# Nanobody variants against an integration host factor-like protein

The target is an integration host factor-like helix-two turn-helix domain-containing protein from Actinomycetota.

Target sequence: MATSDSSIAVDQSRSVAIASAQLLRQEMSRVLAEISAGSLSIIDVLTKNKSHEATNRLYLVKALESVVSIGKIKARRIMADLEITEKRRIESLSSQEREELLKSVKAFV

Starting nanobody, numbered sequentially: QLQLVESGGGLVQAGGSMRLSCAASRNIDDYNMGWHRQAPGKQRELVAKIGFFGTRYADSVKGRFTISRDNTKNTVYLQMNSLKVEDTAVYYCAALDLDTGQYYWGQGTQVTVSS

Every statement about binding here, like every structure, comes from a prediction rather than a measurement.

## The CDR loops along the target helix

The first mutant changes nanobody Gly51 to Asp and Leu98 to Arg, and is predicted to destabilize the complex severely. In the starting design, which remains the reference, Gly51 in CDR2 grazes target Asp81 and Leu98 in CDR3 rests on target Ala80. The mutant has no reliable pose. Asp51 might repel target Asp81, or Arg98 the nearby target arginines, but the effects cannot be separated.

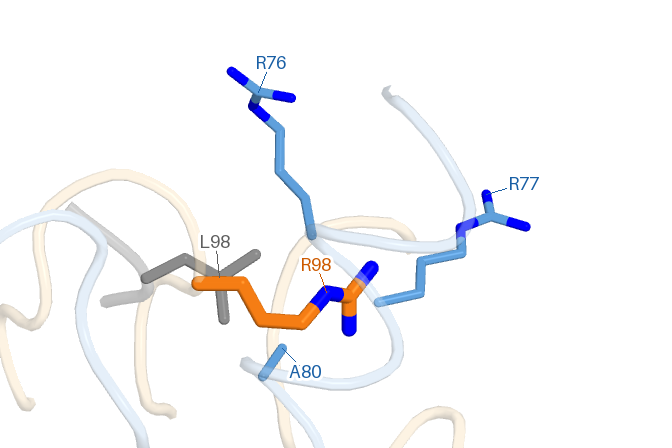
Leu98 (gray) to Arg (orange), overlaid on the earlier pose, with target Arg76, Arg77 and Ala80 in blue. Here and below, any dashes link polar atoms that lie close in one sampled model; a bond that most other predictions lack is treated as absent in the text.

Swapping Arg56 to Trp in CDR2 lowers predicted affinity. The arginine only skims target Gln96 and Glu100, and the mutant cannot be placed with confidence. A bulky ring may fit poorly beside this polar patch, so Arg56 stays.

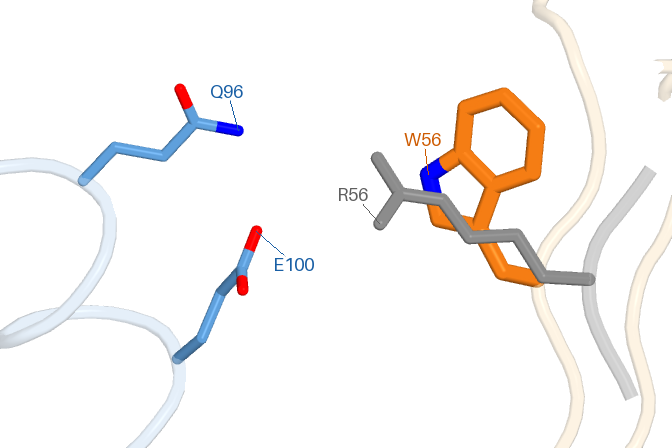
Arg56 to Trp, near target Gln96 and Glu100.

Changing Asn32 to Val together with Arg56 to Lys comes out ahead in the prediction, making this the new reference. In CDR1, Asn32 hydrogen-bonds to target Asp81 and the Ala80 backbone, whereas valine packs against Ala80. Lys56 holds no steady contact here. Nonpolar packing on the alanine is a plausible source of the gain, though neither swap is tested alone.

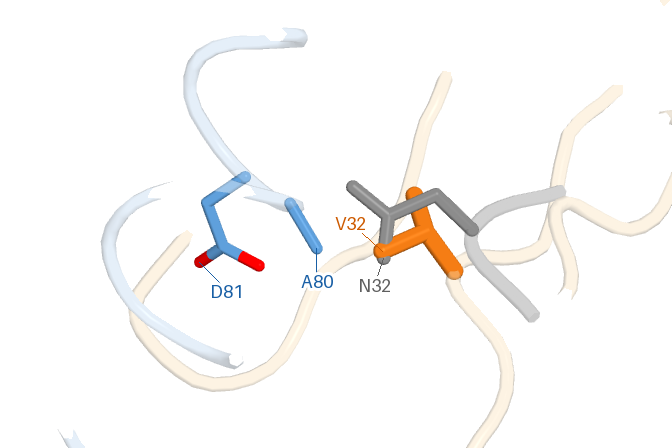
Asn32 to Val, beside target Ala80 and Asp81.

With Leu98 to Tyr, predicted affinity is about the same. The ring lies against target Ala80 as leucine does, so the extra bulk seems to add little. Nanobody Lys56 also gains a salt bridge to target Glu100, without net benefit. The reference keeps leucine.

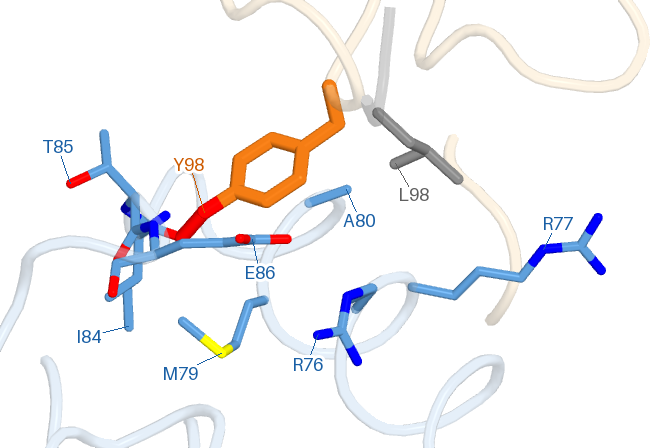
Leu98 to Tyr, with target residues including Arg76, Arg77, Ala80 and Glu86.

Going from Val32 to Ile leaves the prediction level, and valine stays. Both branched side chains pack on target Ala80, suggesting that valine is already large enough. Elsewhere, nanobody Tyr103 loses its hydrogen bond to target Glu83.

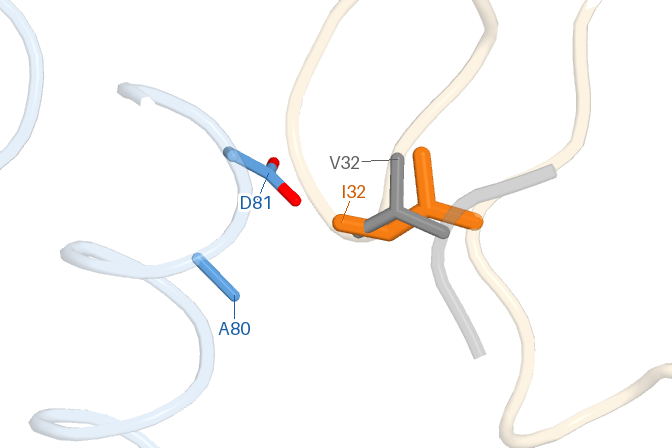
Val32 to Ile, next to target Ala80 and Asp81.

Trimming Leu98 to Ala is predicted to stabilize the complex, and the swap joins the reference. Alanine only brushes target Arg76 and Ala80, but nanobody Leu96 now packs against Ala80. A smaller residue at 98 may let its CDR3 neighbour settle onto the helix.

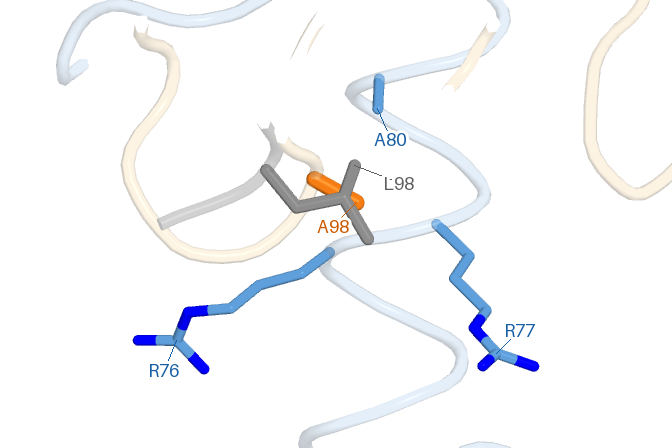
Leu98 to Ala, facing target Arg76, Arg77 and Ala80.

## Around target Arg77 and the CDR3 edge

Pairing Gly51 to Asn with Phe52 to Arg gives far lower predicted affinity. In the reference, Gly51 lightly touches target Asp81, while Phe52 packs against target Arg77 and Asp81 and hydrogen-bonds to Asp81 through its backbone. No dependable pose emerges for the mutant. A positive charge in place of the ring beside Arg77 is a likely problem, although crowding at 51 could contribute.

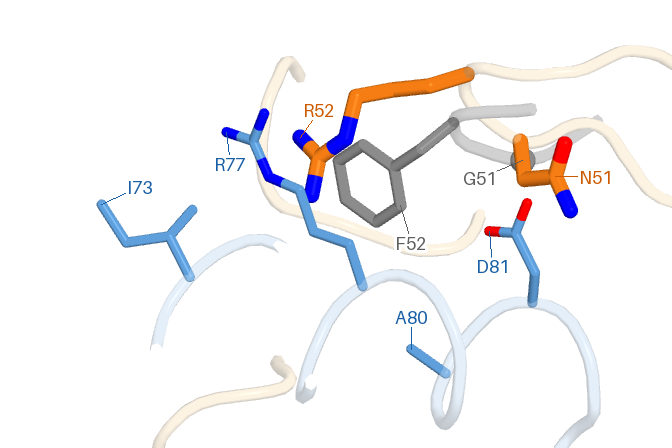
Phe52 to Arg and Gly51 to Asn, overlaid on the earlier pose near target Arg77, Ala80 and Asp81.

The single swap Phe52 to Trp comes out far behind in the prediction. Tryptophan keeps the packing on target Arg77 and the backbone hydrogen bond to Asp81, but no longer packs against Asp81. The larger ring apparently cannot sit against both residues.

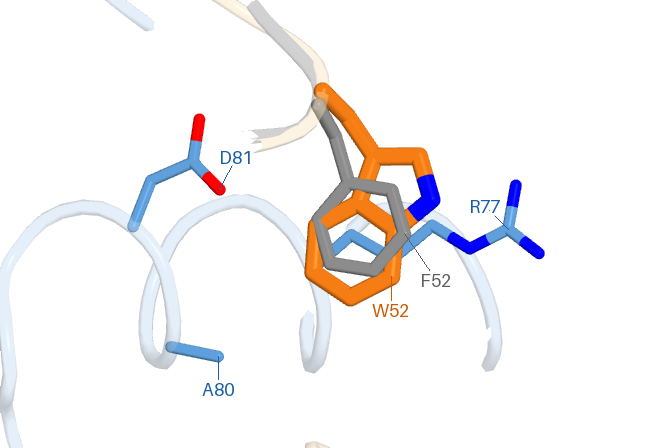
Phe52 to Trp, with target Arg77, Ala80 and Asp81.

Combining Val32 to Arg with Phe52 to Asn is predicted to destabilize the complex greatly. Polar side chains replace two nonpolar ones that cover target Ala80, Arg77 and Asp81. Lost packing is a reasonable guess, but the pose is too uncertain to confirm it, and neither swap is kept.

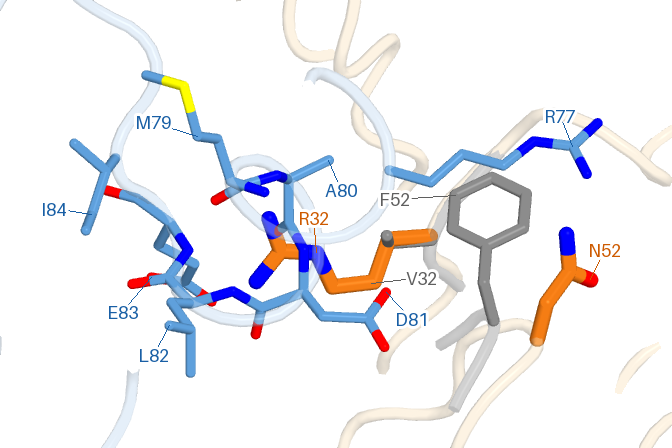
Phe52 to Asn and Val32 to Arg, overlaid on the earlier pose near target Arg77, Ala80, Asp81 and Glu83.

A mutant carrying Lys56 to Thr and Gly101 to Glu ties with the reference in the prediction and is not carried forward. Threonine gives up a faint contact with target Glu100. In CDR3, Gly101 hardly reaches target Thr85, whereas glutamate packs on it and hydrogen-bonds to the backbone of target Glu86. It also sits near that residue's negative charge, which may cancel the benefit.

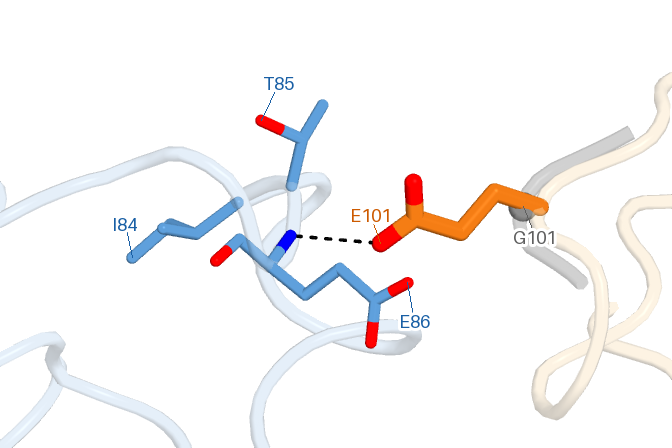
Gly101 to Glu, beside target Ile84, Thr85 and Glu86.

Predicted affinity falls sharply when Asp30 to Glu accompanies Phe52 to Arg. In the reference, target Arg77 forms a salt bridge with CDR1 Asp30 and lies against the Phe52 ring. The mutant yields no trustworthy pose. Since glutamate preserves the charge, suspicion falls on Arg52, but the pair does not isolate it.

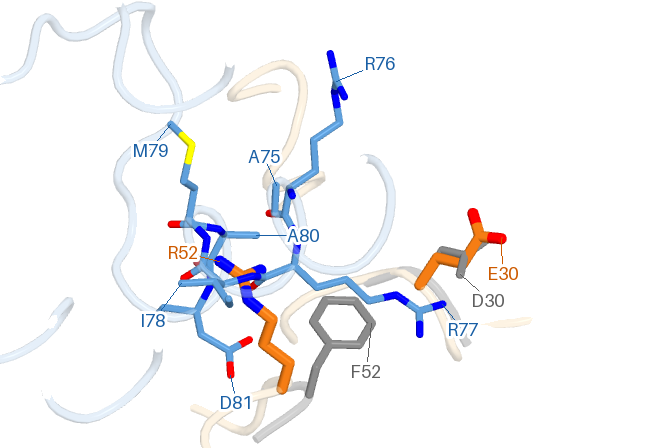
Phe52 to Arg and Asp30 to Glu, overlaid on the earlier pose along target Ala75 through Asp81.

On its own, Phe52 to Ser is predicted to be strongly destabilizing. The nanobody adopts a different pose, in which the Ser52 backbone hydrogen-bonds to target Glu34 and this position's contacts with target Arg77 and Asp81 are gone. The ring thus seems to help set where the nanobody sits.

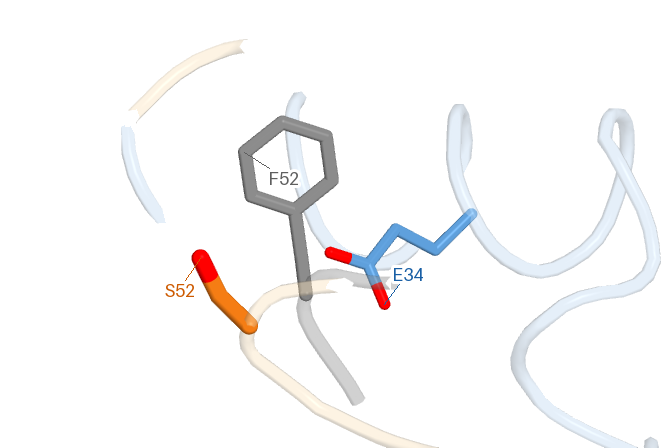
Phe52 to Ser near target Glu34, with the old binder overlaid on the new pose.

Switching Ala98 to Ser makes no appreciable difference to predicted affinity, so alanine remains. Serine grazes target Arg76 and Ala80 as alanine does, and Arg77 too. This fits the idea that being small matters more here than making contact.

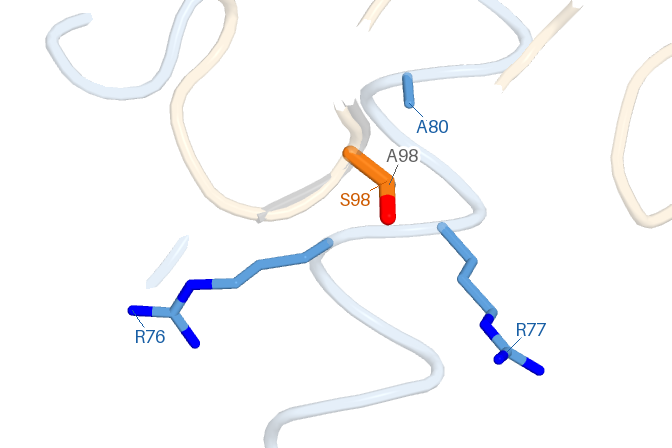
Ala98 to Ser, near target Arg76, Arg77 and Ala80.

The Phe52 to Tyr mutant lands far behind the reference in the prediction. Tyrosine retains the packing on target Arg77 and Asp81 and the backbone hydrogen bond, so the contacts do not explain the drop. The added hydroxyl may be hard to accommodate, and the reference keeps phenylalanine.

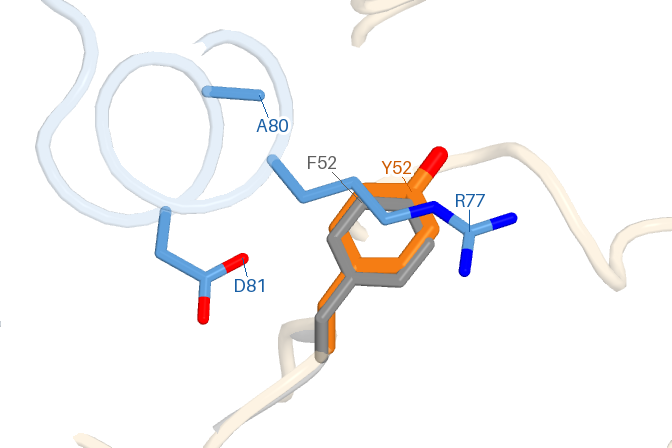
Phe52 to Tyr, against target Arg77, Ala80 and Asp81.

## CDR2 between target Asp81 and the C-terminal helix

Changing Gly54 to Leu raises predicted affinity, and this mutant becomes the reference. Glycine scarcely meets target Asp81, while leucine packs against it and makes a backbone hydrogen bond to it. Asp81 is now held by the backbone of nanobody residues 52 through 54, an arrangement that suits a carboxylate able to accept several hydrogen bonds.

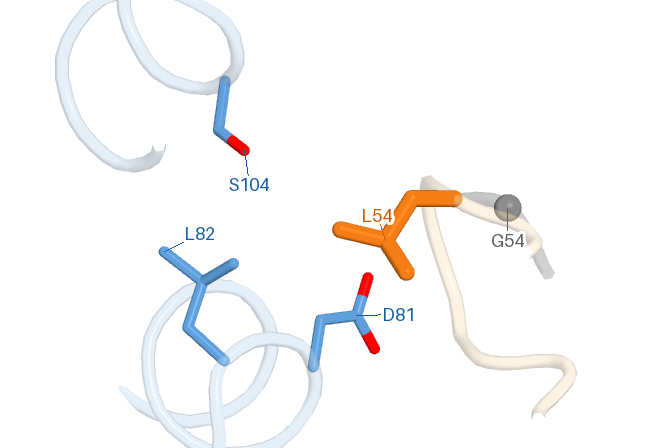
Gly54 to Leu, with target Asp81, Leu82 and Ser104.

Next door, Phe53 to Met is predicted to destabilize the complex by a wide margin. Phenylalanine packs against target Lys74, Arg77, Ile78 and Phe108. Methionine keeps Ile78, Phe108 and the backbone bond to target Asp81, but loses Lys74 and Arg77. A thin, flexible chain probably cannot cover their aliphatic stems as a ring does.

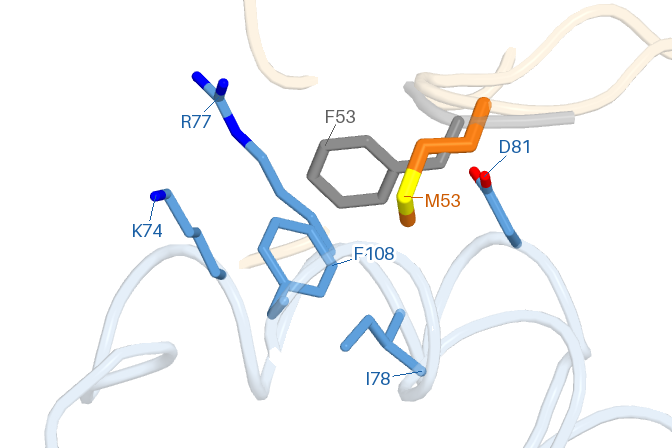
Phe53 to Met, among target Lys74, Arg77, Ile78, Asp81 and Phe108.

With Phe53 to Ile and Leu96 to Tyr together, predicted affinity is much lower. Ile53 loses target Lys74, and Tyr96 keeps target Glu83 but leaves Ala80. Nanobody Asp30 also loses its salt bridge to target Arg77, and Val32 its packing on Ala80. New packing appears, from nanobody Phe52 and Ala98 onto Ala80 and from Leu54 onto target Leu82, but apparently does not compensate. Either swap could drive this rearrangement, and both are dropped.

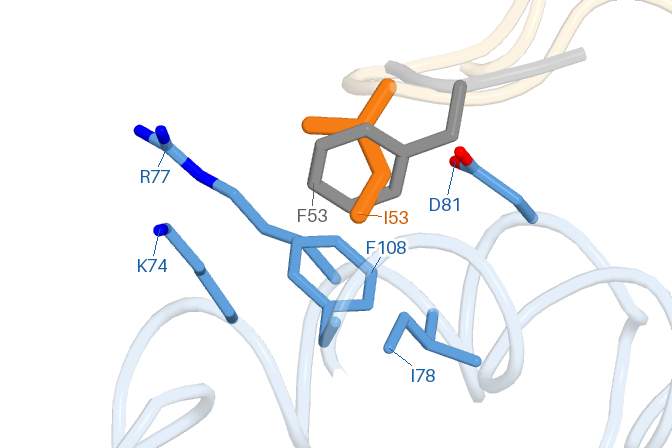
Phe53 to Ile, among target Lys74, Arg77, Ile78, Asp81 and Phe108.

Swapping Lys56 to Leu comes out even in the prediction, and lysine stays. In the current reference it forms a salt bridge with target Glu100, while leucine makes no lasting contact. That bridge comes and goes between models and seems to contribute little.

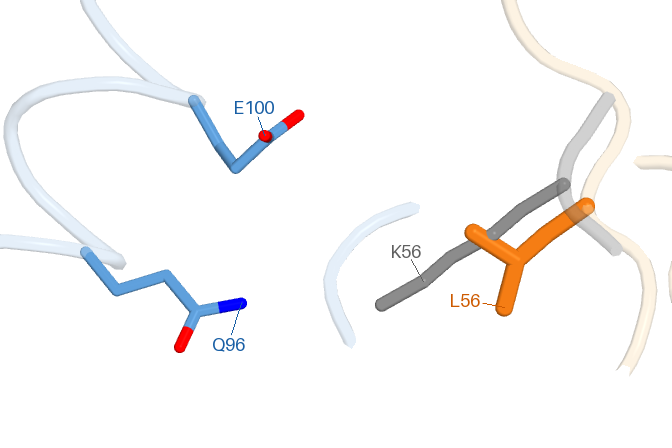
Lys56 to Leu, near target Gln96 and Glu100.

The Leu54 to Asn mutant falls behind in the prediction. Asparagine keeps the backbone bond to target Asp81 and trades leucine's packing for hydrogen bonds to target Asp81 and Ser104. Meanwhile, nanobody Leu96 loses its packing on target Ala80 and Glu83. The new polar bonds, which must compete with water, may not repay the lost packing.

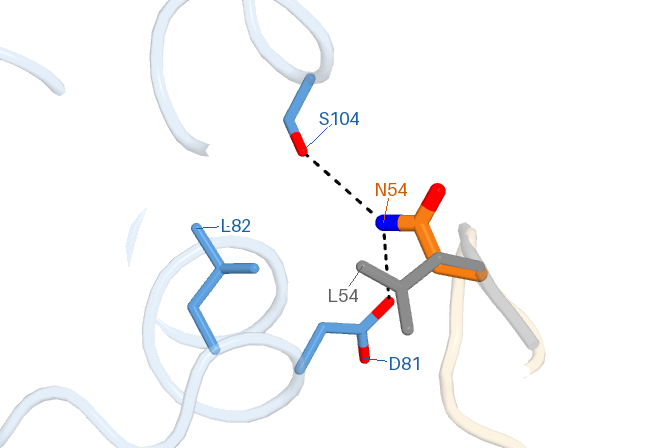
Leu54 to Asn, beside target Asp81, Leu82 and Ser104.

## The whole interface

The best design of the series carries Asn32 to Val, Gly54 to Leu, Arg56 to Lys and Leu98 to Ala. Its predicted affinity is far higher than that of the start, and its interface is modelled with confidence.

Final sequence: QLQLVESGGGLVQAGGSMRLSCAASRNIDDYVMGWHRQAPGKQRELVAKIGFFLTKYADSVKGRFTISRDNTKNTVYLQMNSLKVEDTAVYYCAALDADTGQYYWGQGTQVTVSS

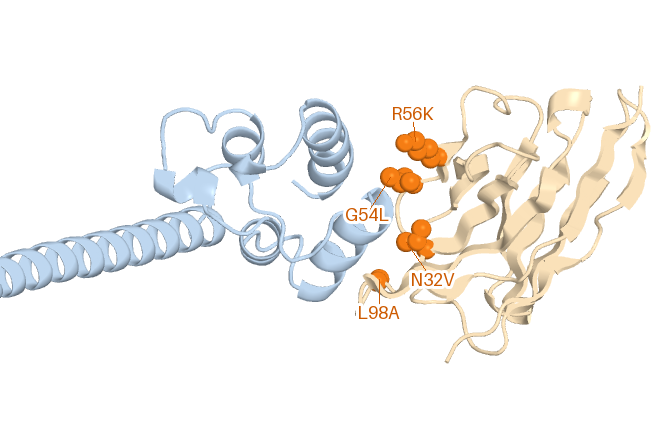
The final complex, with the target pale blue, the nanobody pale orange and the side chains that differ from the start as orange spheres.

The predictions favor a binder whose CDR2 backbone grips target Asp81, with phenylalanine at both 52 and 53. Phe52 covers target Arg77 and Asp81, and Phe53 spans target Lys74, Arg77, Ile78 and Phe108. At 54, leucine is preferred to glycine or asparagine.

Around target Ala80, the favored designs have Val or Ile at 32, leucine at 96 and a small residue, Ala or Ser, at 98. They also retain salt bridges from nanobody Asp30 to target Arg77 and from Lys49 to target Glu83, plus hydrogen bonds from Lys49 to the target Asp81 backbone and from Tyr103 to Glu83, although no single swap tests those residues.

Position 56 accepts lysine or leucine, but tryptophan is disfavored. Above all, the predictions argue against replacing either phenylalanine, even with another aromatic at 52. Gly51 is also safest left alone, though the evidence there comes only from double mutants.